# Nanobody substitutions against a GxxExxY protein

The target is the GxxExxY protein from Flaviaesturariibacter flavus.

Target sequence: MDIEKIAADIVDAAITVHRALGPGLLESAYKLAFAREMELRGYKVDLEVPINYHYKGADLGKTYAMDVLINDLVPVEIKAADCFAPIHLAQTLTYLKLYDRRLGFLLNFNVVLMKEGIRRIVNNWHYQNAS

Starting nanobody (both chains are numbered sequentially, without an antibody scheme): QVQLVESGGGLVQAGGSLRLSCGASGTVGTLKSMGWYRQASGKQRELVASISSDGDTKYADSVKGRFTISRDNAKNTVYLQMNSLKPEDTAVYYCKAIWFDGSTIDIYWGQGTQVTVSS

The predicted pose of the binder on its target:
């Protein structure tokens, strides 16, 4: 599957969900609606995916959970906040580095225009080595 | 449940070569990537090279052209061929493996193997 096709569908799905639901709902409503929209487009969608970190034989438990994972490839974080904060972008980049993936999205649905709520996050390692 | 077994470290003269290997064992899900990180004394752990299940590779700039990562999918084993070694390559080298069982991502680190490059 072409990752840029996945990226284009993520953007279009986010816009479609925002048009249908509007701002002001709980984050969980957007997460479920976005997941359904991506499933209808033929993607594998996993929700609330825990990341377990094993340190020196110890299981540190579920330290992180990704909101959405598309086709085992693209993490998507869902927000319903007043604005993007630097910590949101940093969290998404951390997931990319932990899971060793090159592309992720941060989607904030609490916006007037959905294009302002979409942020593409690139892990420079994969971007530099992509063929 | 998953065990990472590293080998191939040691002492080598500058300009020499070493080959590291890391075998992953276990029954947890699909192995999504394996890679090598290193930590020199007093420094943060840094990526050296990784290879994904898709075959994508990535390298730290400091090792490009000298190091080659490869993978044997049948054995869940990753190798790091290190050529033209320099004293600054001296570090503990750690294997990292990432598994996904369809619901949970699990990240494992090996115990580390020392690589020492003498001038």
């Amino acid at each position: 599957m072409d990752i840029e096709k996945i990226a284009a569908d993520i953007v279009d799905a986010a816009i479609t969900v925002h048009r249908a639901l509007g701002p002001g709902l709980l984050e969980s409503a957007y997460k479920l609606a976005f997941a359904r929209e991506m499933e209808l487009r033929g993607y594998k969608v996993d929700l609330e995916v825990p990341i377990n970190y094993h340190y020196k034989g110890a299981d540190l438990g579920k330290t992180y959970a990704m909101d959405v994972l598309i086709n085992d490839l693209v993490p998507v974080e869902i927000k319903a906040a007043d604005c993007f904060a630097p910590i949101h972008l940093a969290q998404t980049l951390t997931y990319l580095k932990l899971y060793d993936r090159r592309l992720g999205f941060l989607l904030n649905f609490n916006v007037v225009l959905m294009k302002e709520g979409i942020r593409r996050i690139v892990n420079n390692w994969h971007y530099q080595n992509a063929s | 449940q998953v065990q990472l077994v590293e080998s191939g470290g040691g002492l080598v003269q500058a300009g020499g070569s070493l080959r590291l290997s890391c075998g992953a064992s276990g029954t947890v899900g699909t192995l999504k990537s394996m890679g090598w990180y290193r930590q020199a004394s007093g420094k943060q752990r840094e990526l050296v090279a990784s290879i994904s299940s898709d075959g994508d590779t990535k390298y730290a700039d400091s090792v490009k052209g000298r190091f080659t990562i490869s993978r044997d999918n049948a054995k869940n084993t990753v190798y790091l061929q290190m050529n033209s070694l320099k004293p600054e390559d001296t570090a503990v080298y750690y294997c990292k493996a990432i598994w996904f069982d369809g619901s949970t991502i699990d990240i494992y680190w090996g115990q580390g193997t020392q690589v020492t490059v003498s001038s």

All structures and effects on binding described here are computed predictions, not measurements.

## Step 1: I105L + Y108K

Against the starting design, I105L + Y108K likely loses on binding. In the binder's CDR3, Ile105 rests against target Val49, Ile51, Met66 and Tyr99, while Tyr108 lies against target His54 and hydrogen-bonds to it. Leucine branches differently from isoleucine, and lysine replaces a ring with a flexible, charged chain. Either could disturb the fit, but the variant cannot be placed reliably on the target.

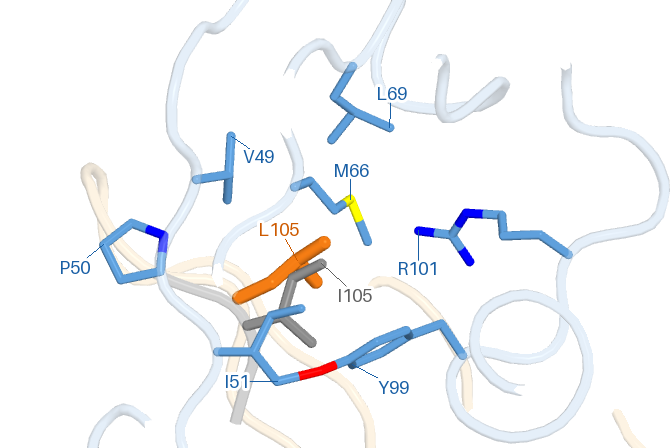
Close-up of I105L near target Val49, Ile51, Met66 and Tyr99, with the old side chain gray, the new one orange and target residues blue. Only one of the repeated predictions is pictured each time, with dashes for its possible hydrogen bonds; the text counts only contacts that most of the models share.

## Step 2: D54Q + F100L

The D54Q + F100L pair is predicted to compromise affinity. Binder Asp54, in CDR2, has no consistent partner, whereas Phe100, in CDR3, nestles among target Asp46, Val49, Leu69 and Asp72. Leucine may cover that patch less well than a ring, although the variant yields no dependable complex to inspect.

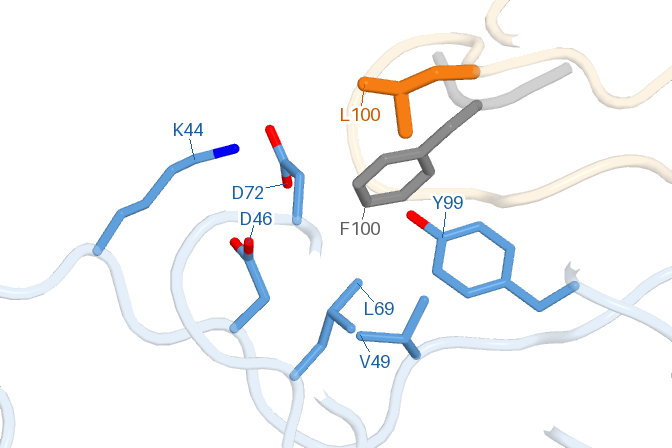
Close-up of F100L with target Asp46, Val49, Leu69 and Asp72.

## Step 3: T57S + I107A

Introducing T57S + I107A lowers the binder's predicted affinity. Its CDR2 residue Thr57 makes no lasting contact here. Its CDR3 residue Ile107 touches target Ile51, Tyr53 and Leu98 and pairs through its backbone with Asn52 and His54. Alanine would plausibly leave a hydrophobic gap, but the variant's position on the target is uncertain.

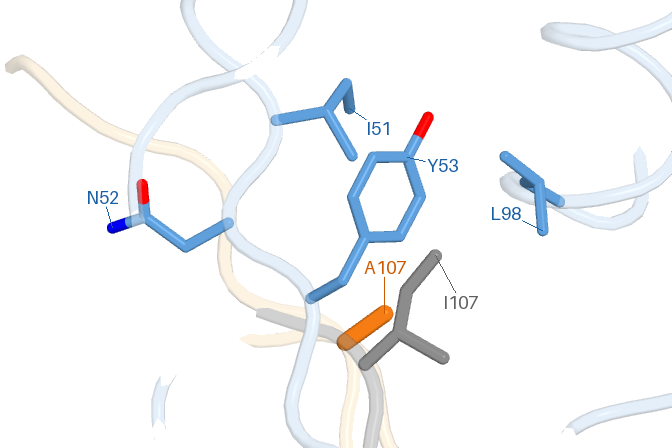
Close-up of I107A with target Ile51, Asn52, Tyr53 and Leu98.

## Step 4: I98V + F100Y

The model suggests that I98V + F100Y leaves affinity higher than before. In CDR3, tyrosine keeps the ring against target Val49, Leu69 and Asp72 and adds a hydrogen bond to Asp46, which suits a greasy patch with an acidic rim. The smaller Val98 still touches target Tyr99 but no longer Asp100. Elsewhere, binder Lys58 reaches target Tyr127, and binder Trp109 leaves target Tyr53. The new hydroxyl may explain the gain, though it is not tested alone. Both substitutions are carried forward.

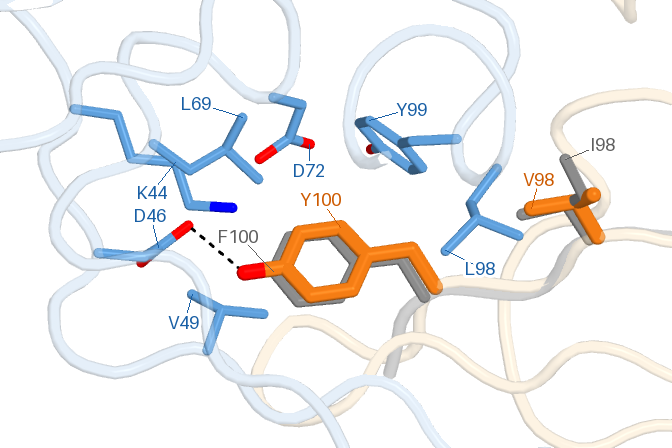
Close-up of I98V + F100Y with target Asp46, Val49, Leu69, Asp72 and Tyr99.

## Step 5: I105V + Y108E

I105V + Y108E is expected to weaken binding. Binder Val105 preserves the backbone hydrogen bonds to target Pro50 and Asn52 and still meets Ile51 and Tyr99, but it loses Val49 and Met66. Binder Glu108 touches target His54, as the tyrosine did, while neighbouring Trp109 loses its backbone bond to that histidine. An underfilled hydrophobic site is one possible cause. The step 4 design stands.

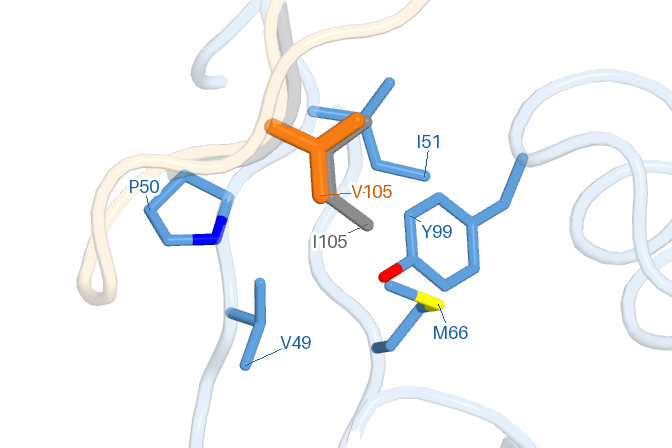
Close-up of I105V with target Val49, Pro50, Ile51, Met66 and Tyr99.

## Step 6: S33F + S50A

When S33F + S50A is introduced into the best design so far, predicted binding is greatly weakened. Binder Ser33, in CDR1, hydrogen-bonds to target Asp100, which Ser50, in CDR2, only grazes. The pair removes both hydroxyls and brings a bulky ring toward a carboxylate. That looks like a poor chemical match, though no credible complex emerges to confirm it.

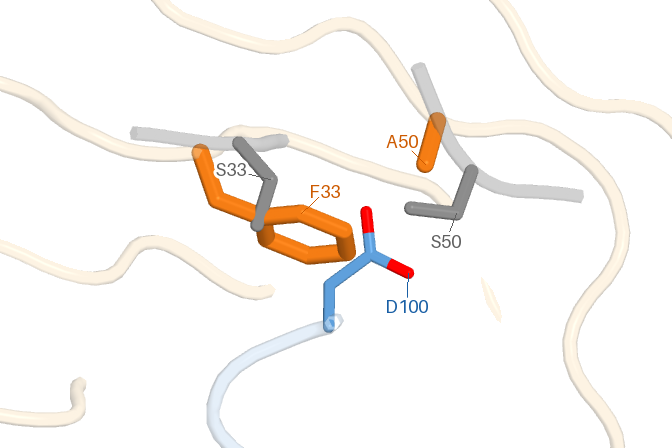
Close-up of S33F + S50A with target Asp100.

## Step 7: T57V + Y100L

Against the best design so far, T57V + Y100L likely loses on binding. Binder Leu100 touches only target Asp72, giving up the tyrosine's contacts with Asp46, Val49 and Leu69. Binder Thr57 hydrogen-bonds to the backbone of target Gln128 in the parent, whereas Val57 merely brushes that region. The salt bridge from binder Lys58 to target Asp100 also disappears. With both loops losing contacts, the cost cannot be assigned to one substitution.

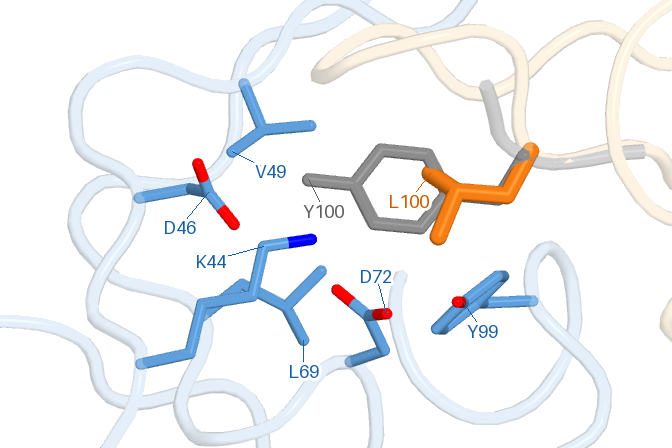
Close-up of Y100L with target Asp46, Val49, Leu69 and Asp72.

## Step 8: Y59N + Y100N

The Y59N + Y100N pair severely compromises predicted affinity. Binder Tyr59, in CDR2, only skims target His126 and Gln128, while Tyr100 has a well-developed site beside Asp46, Val49 and Leu69. Asparagine can hydrogen-bond but offers little nonpolar surface. Losing the ring at 100 may therefore matter, although the variant has no trustworthy placement.

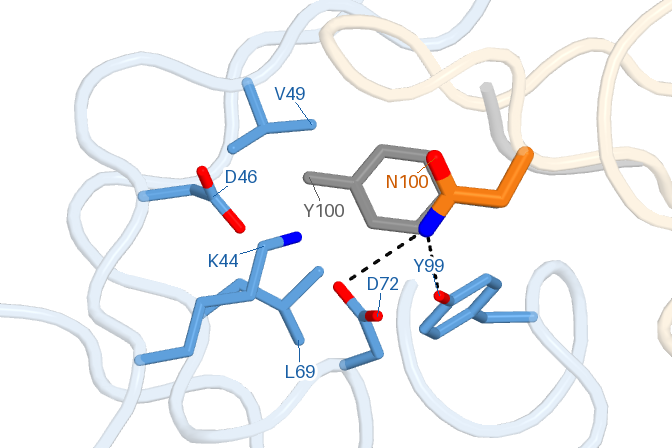
Close-up of Y100N with target Asp46, Val49, Leu69 and Asp72.

## Step 9: I105Y + D106L

Introducing I105Y + D106L sharply lowers predicted affinity. Binder Asp106 hydrogen-bonds to target Asn52 and His54, which a leucine side chain cannot do. At binder position 105, tyrosine brings a large ring and a hydroxyl to the mostly nonpolar site around target Val49 and Met66. Crowding and lost hydrogen bonds are both plausible, but the model settles on no convincing arrangement.

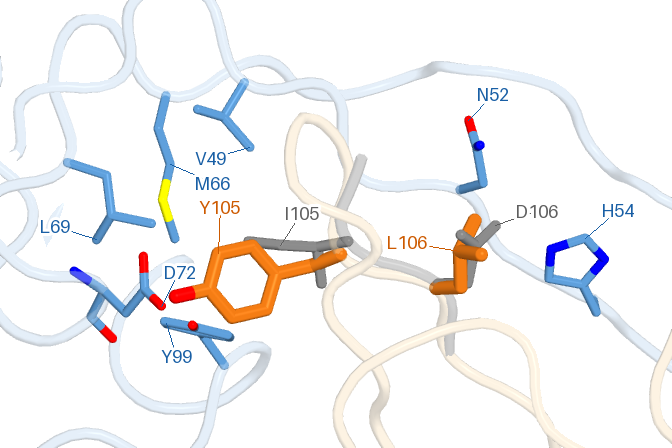
Close-up of I105Y + D106L, overlaid on the earlier design's pose, with target Val49, Asn52, His54, Met66 and Tyr99.

## Step 10: K32R + T57N

The model suggests that K32R + T57N leaves affinity about where it was. In CDR1, Arg32 keeps the lysine's salt bridge to target Asp72 and adds contact with Tyr99, but remains near the like-charged Arg101. Binder Asn57 retains the backbone pairing with target Gln128 while losing threonine's additional hydrogen bond. Binder Trp109 trades its bond to target His54 for contact with Tyr53. These small changes may offset one another, and neither substitution is kept.

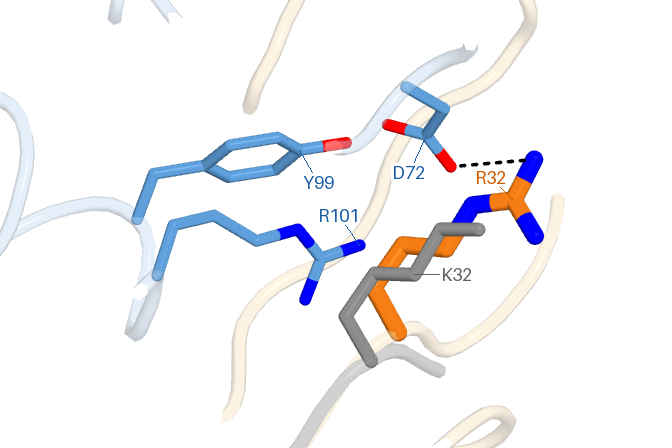
Close-up of K32R with target Asp72, Tyr99 and Arg101.

## Step 11: Y59F + K96Q

Y59F + K96Q is predicted to weaken binding. Binder Lys96, at the base of CDR3, hydrogen-bonds to the backbone of target Leu98, in a helix, and binder Tyr59 lightly touches target His126 and Gln128. Neither replacement finds a stable partner, and the nanobody docks differently. The lysine's charged tip may help fix the orientation, though the pair does not isolate its role.

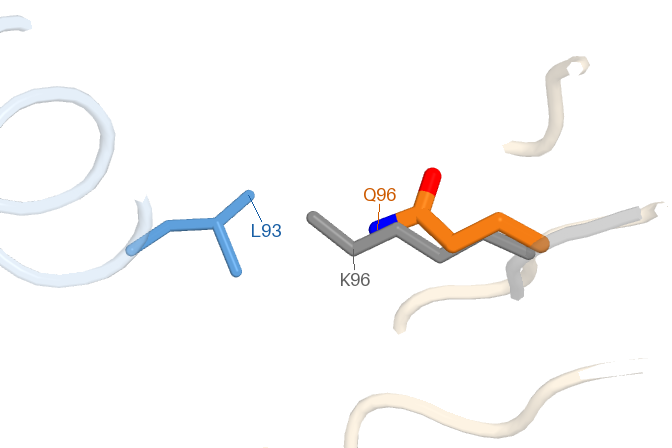
Close-up of K96Q with target Leu93, the earlier binder overlaid on the variant's pose.

## Step 12: S33N + Y59F

When S33N + Y59F is introduced, modelled binding is much weaker, and the complex cannot be positioned with confidence. Binder Phe59 again lacks the tyrosine hydroxyl near target His126 and Gln128. Asn33 is polar, but larger than the serine that hydrogen-bonds to target Asp100. Together with step 6, this suggests limited room at binder position 33, although both steps include another substitution.

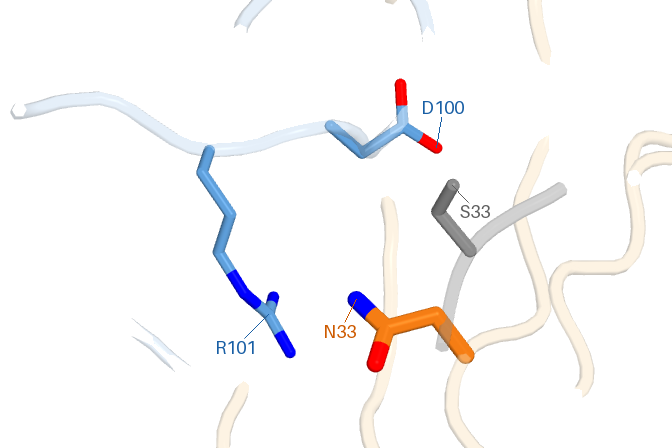
Close-up of S33N with target Asp100 and Arg101.

## Step 13: D56F + T57V

Against the best design so far, D56F + T57V likely wins on binding. In CDR2, Phe56 gives up the aspartate's salt bridge to target Arg102 and instead lies against Arg102, Trp125, His126 and Tyr127, whose flat groups suit an aromatic ring. Binder Val57 touches target Gln128 and pairs its backbone with His126, while binder Gly55 takes over the pairing with Gln128.

Binder Lys58 exchanges target Asp100 and Tyr127 for the Asn124 backbone, and Ser50 replaces framework Leu47 against target Trp125. T57V also appears in the unfavorable step 7, so its value may depend on the accompanying substitution. Both changes are carried forward.

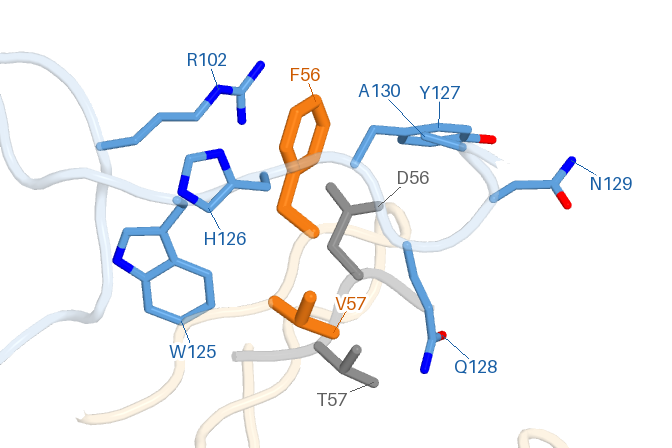
Close-up of D56F + T57V with target Arg102, Trp125, His126, Tyr127 and Gln128.

## Step 14: S103K + T104A

The S103K + T104A pair boosts predicted affinity. In CDR3, Lys103 only grazes target Val49 and Pro50, just as the serine did. Ala104 stays against target Pro50 but loses Asn52, and binder Tyr100 loses a contact with target Tyr99. The contacts do not explain the improvement. Both substitutions join the best design so far.

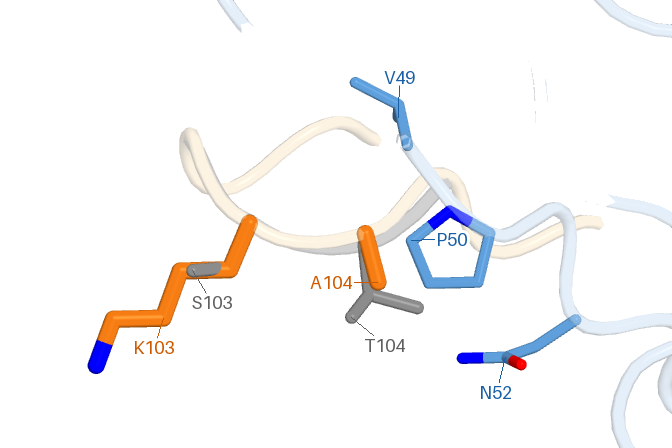
Close-up of S103K + T104A with target Val49, Pro50 and Asn52.

## Step 15: F56Y + Y100N

Introducing F56Y + Y100N lowers the expected affinity. Binder Tyr56 keeps the phenylalanine's contacts and adds a hydrogen bond to target Arg102. Binder Asn100 hydrogen-bonds to target Asp72 and Tyr99 but abandons Asp46, Val49 and Leu69. The new polar contacts apparently do not repay the loss, consistent with the other steps that remove this CDR3 ring. The step 14 design stands.

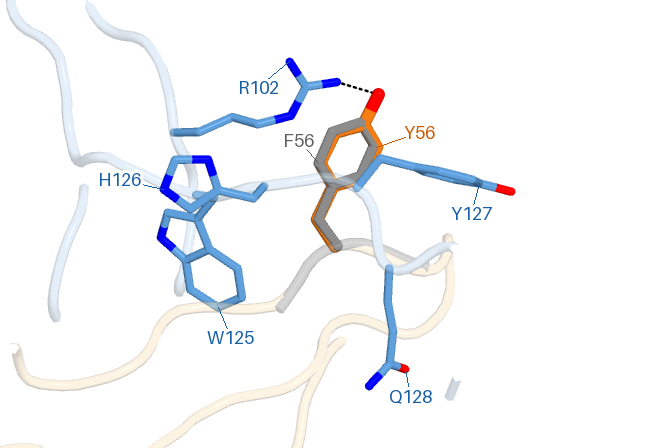
Close-up of F56Y with target Arg102, Trp125, His126 and Tyr127.

## Step 16: K32R + V57T

The model suggests that K32R + V57T leaves affinity lower than before. Binder Arg32 keeps the salt bridge to target Asp72 and the contact with Tyr99, and it stays near the positive Arg101 without resting against it. Binder Thr57 preserves valine's contacts and adds a hydrogen bond to the target His126 backbone. So little is lost that the contacts offer no clear explanation.

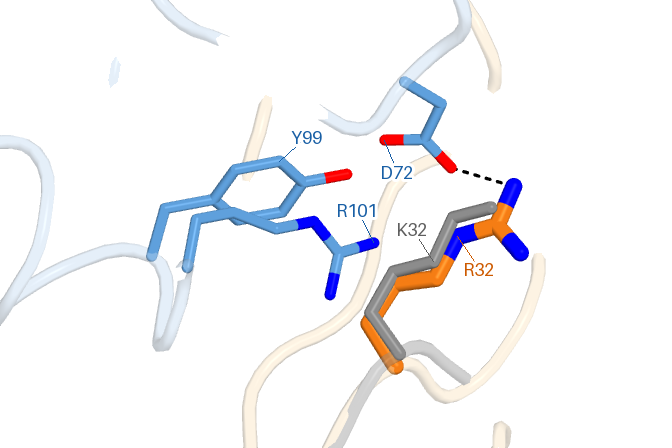
Close-up of K32R with target Asp72, Tyr99 and Arg101.

## Step 17: K96H + I105F

K96H + I105F is predicted to weaken binding greatly. Binder His96 hardly reaches target Leu98, losing lysine's hydrogen bonds to the Lys97 and Leu98 backbone and its salt bridge to Asp100. Binder Phe105 keeps isoleucine's contacts and adds target Leu69. However, binder Tyr100 switches its hydrogen bond from target Asp46 to Asp72, and salt bridges break between binder Lys32 and target Asp72, and between binder Asp54 and target Arg102. The missing charge, the larger ring or both may unsettle these polar contacts.

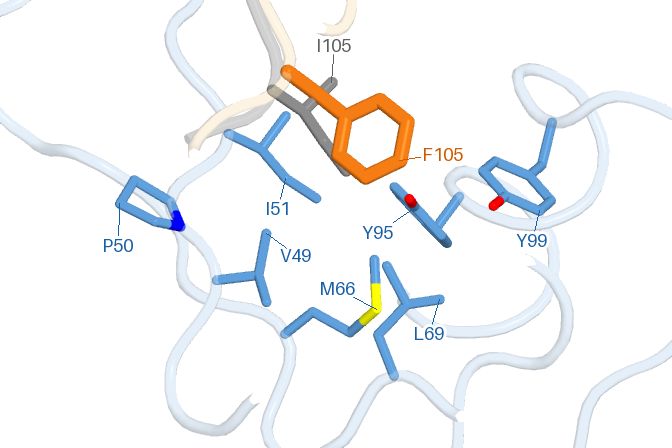
Close-up of I105F with target Val49, Ile51, Met66, Leu69 and Tyr99.

## What this target wants from a binder

The best design overall comes from step 14 and carries D56F + T57V + I98V + F100Y + S103K + T104A. Its predicted binding is far better than the start's, with moderate confidence in the modelled interface.

Final sequence: QVQLVESGGGLVQAGGSLRLSCGASGTVGTLKSMGWYRQASGKQRELVASISSDGFVKYADSVKGRFTISRDNAKNTVYLQMNSLKPEDTAVYYCKAVWYDGKAIDIYWGQGTQVTVSS

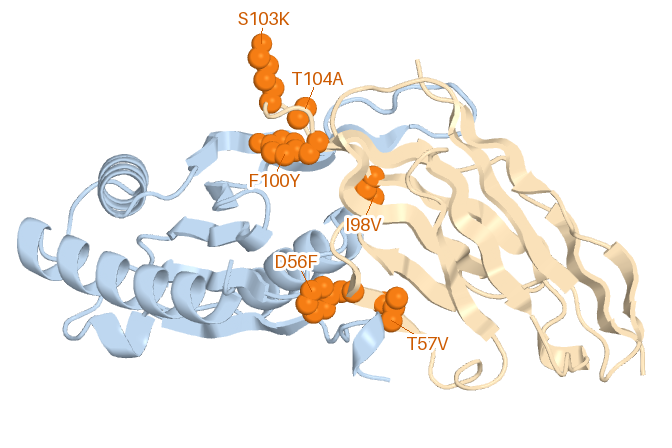
The final complex, with the target pale blue, the binder pale orange and side chains that differ from the start as orange spheres.

The predictions favor a CDR3 that pairs its backbone with the target strand from Pro50 to His54. Along it, binder positions 105 and 107 suit isoleucine, which fills the hydrophobic surface around target Ile51, and position 106 suits an aspartate that bonds to Asn52 and His54. Binder position 100 favors tyrosine, with its ring against target Val49 and Leu69 and its hydroxyl toward Asp46.

In CDR2, the favored combination is an aromatic ring at 56 and valine at 57, set against target Arg102 and the stretch from Trp125 to Gln128. The target's acidic residues are met by binder Lys32 at Asp72, and by the small, polar Ser33 and positive Lys96 at Asp100.

The predictions disfavor pairs that remove the ring at binder position 100, enlarge Ser33, replace Lys96 or Ile105, or shrink Ile107. An added hydrogen bond does not guarantee better modelled binding, and because every step changes two residues, these preferences for individual positions remain inferences.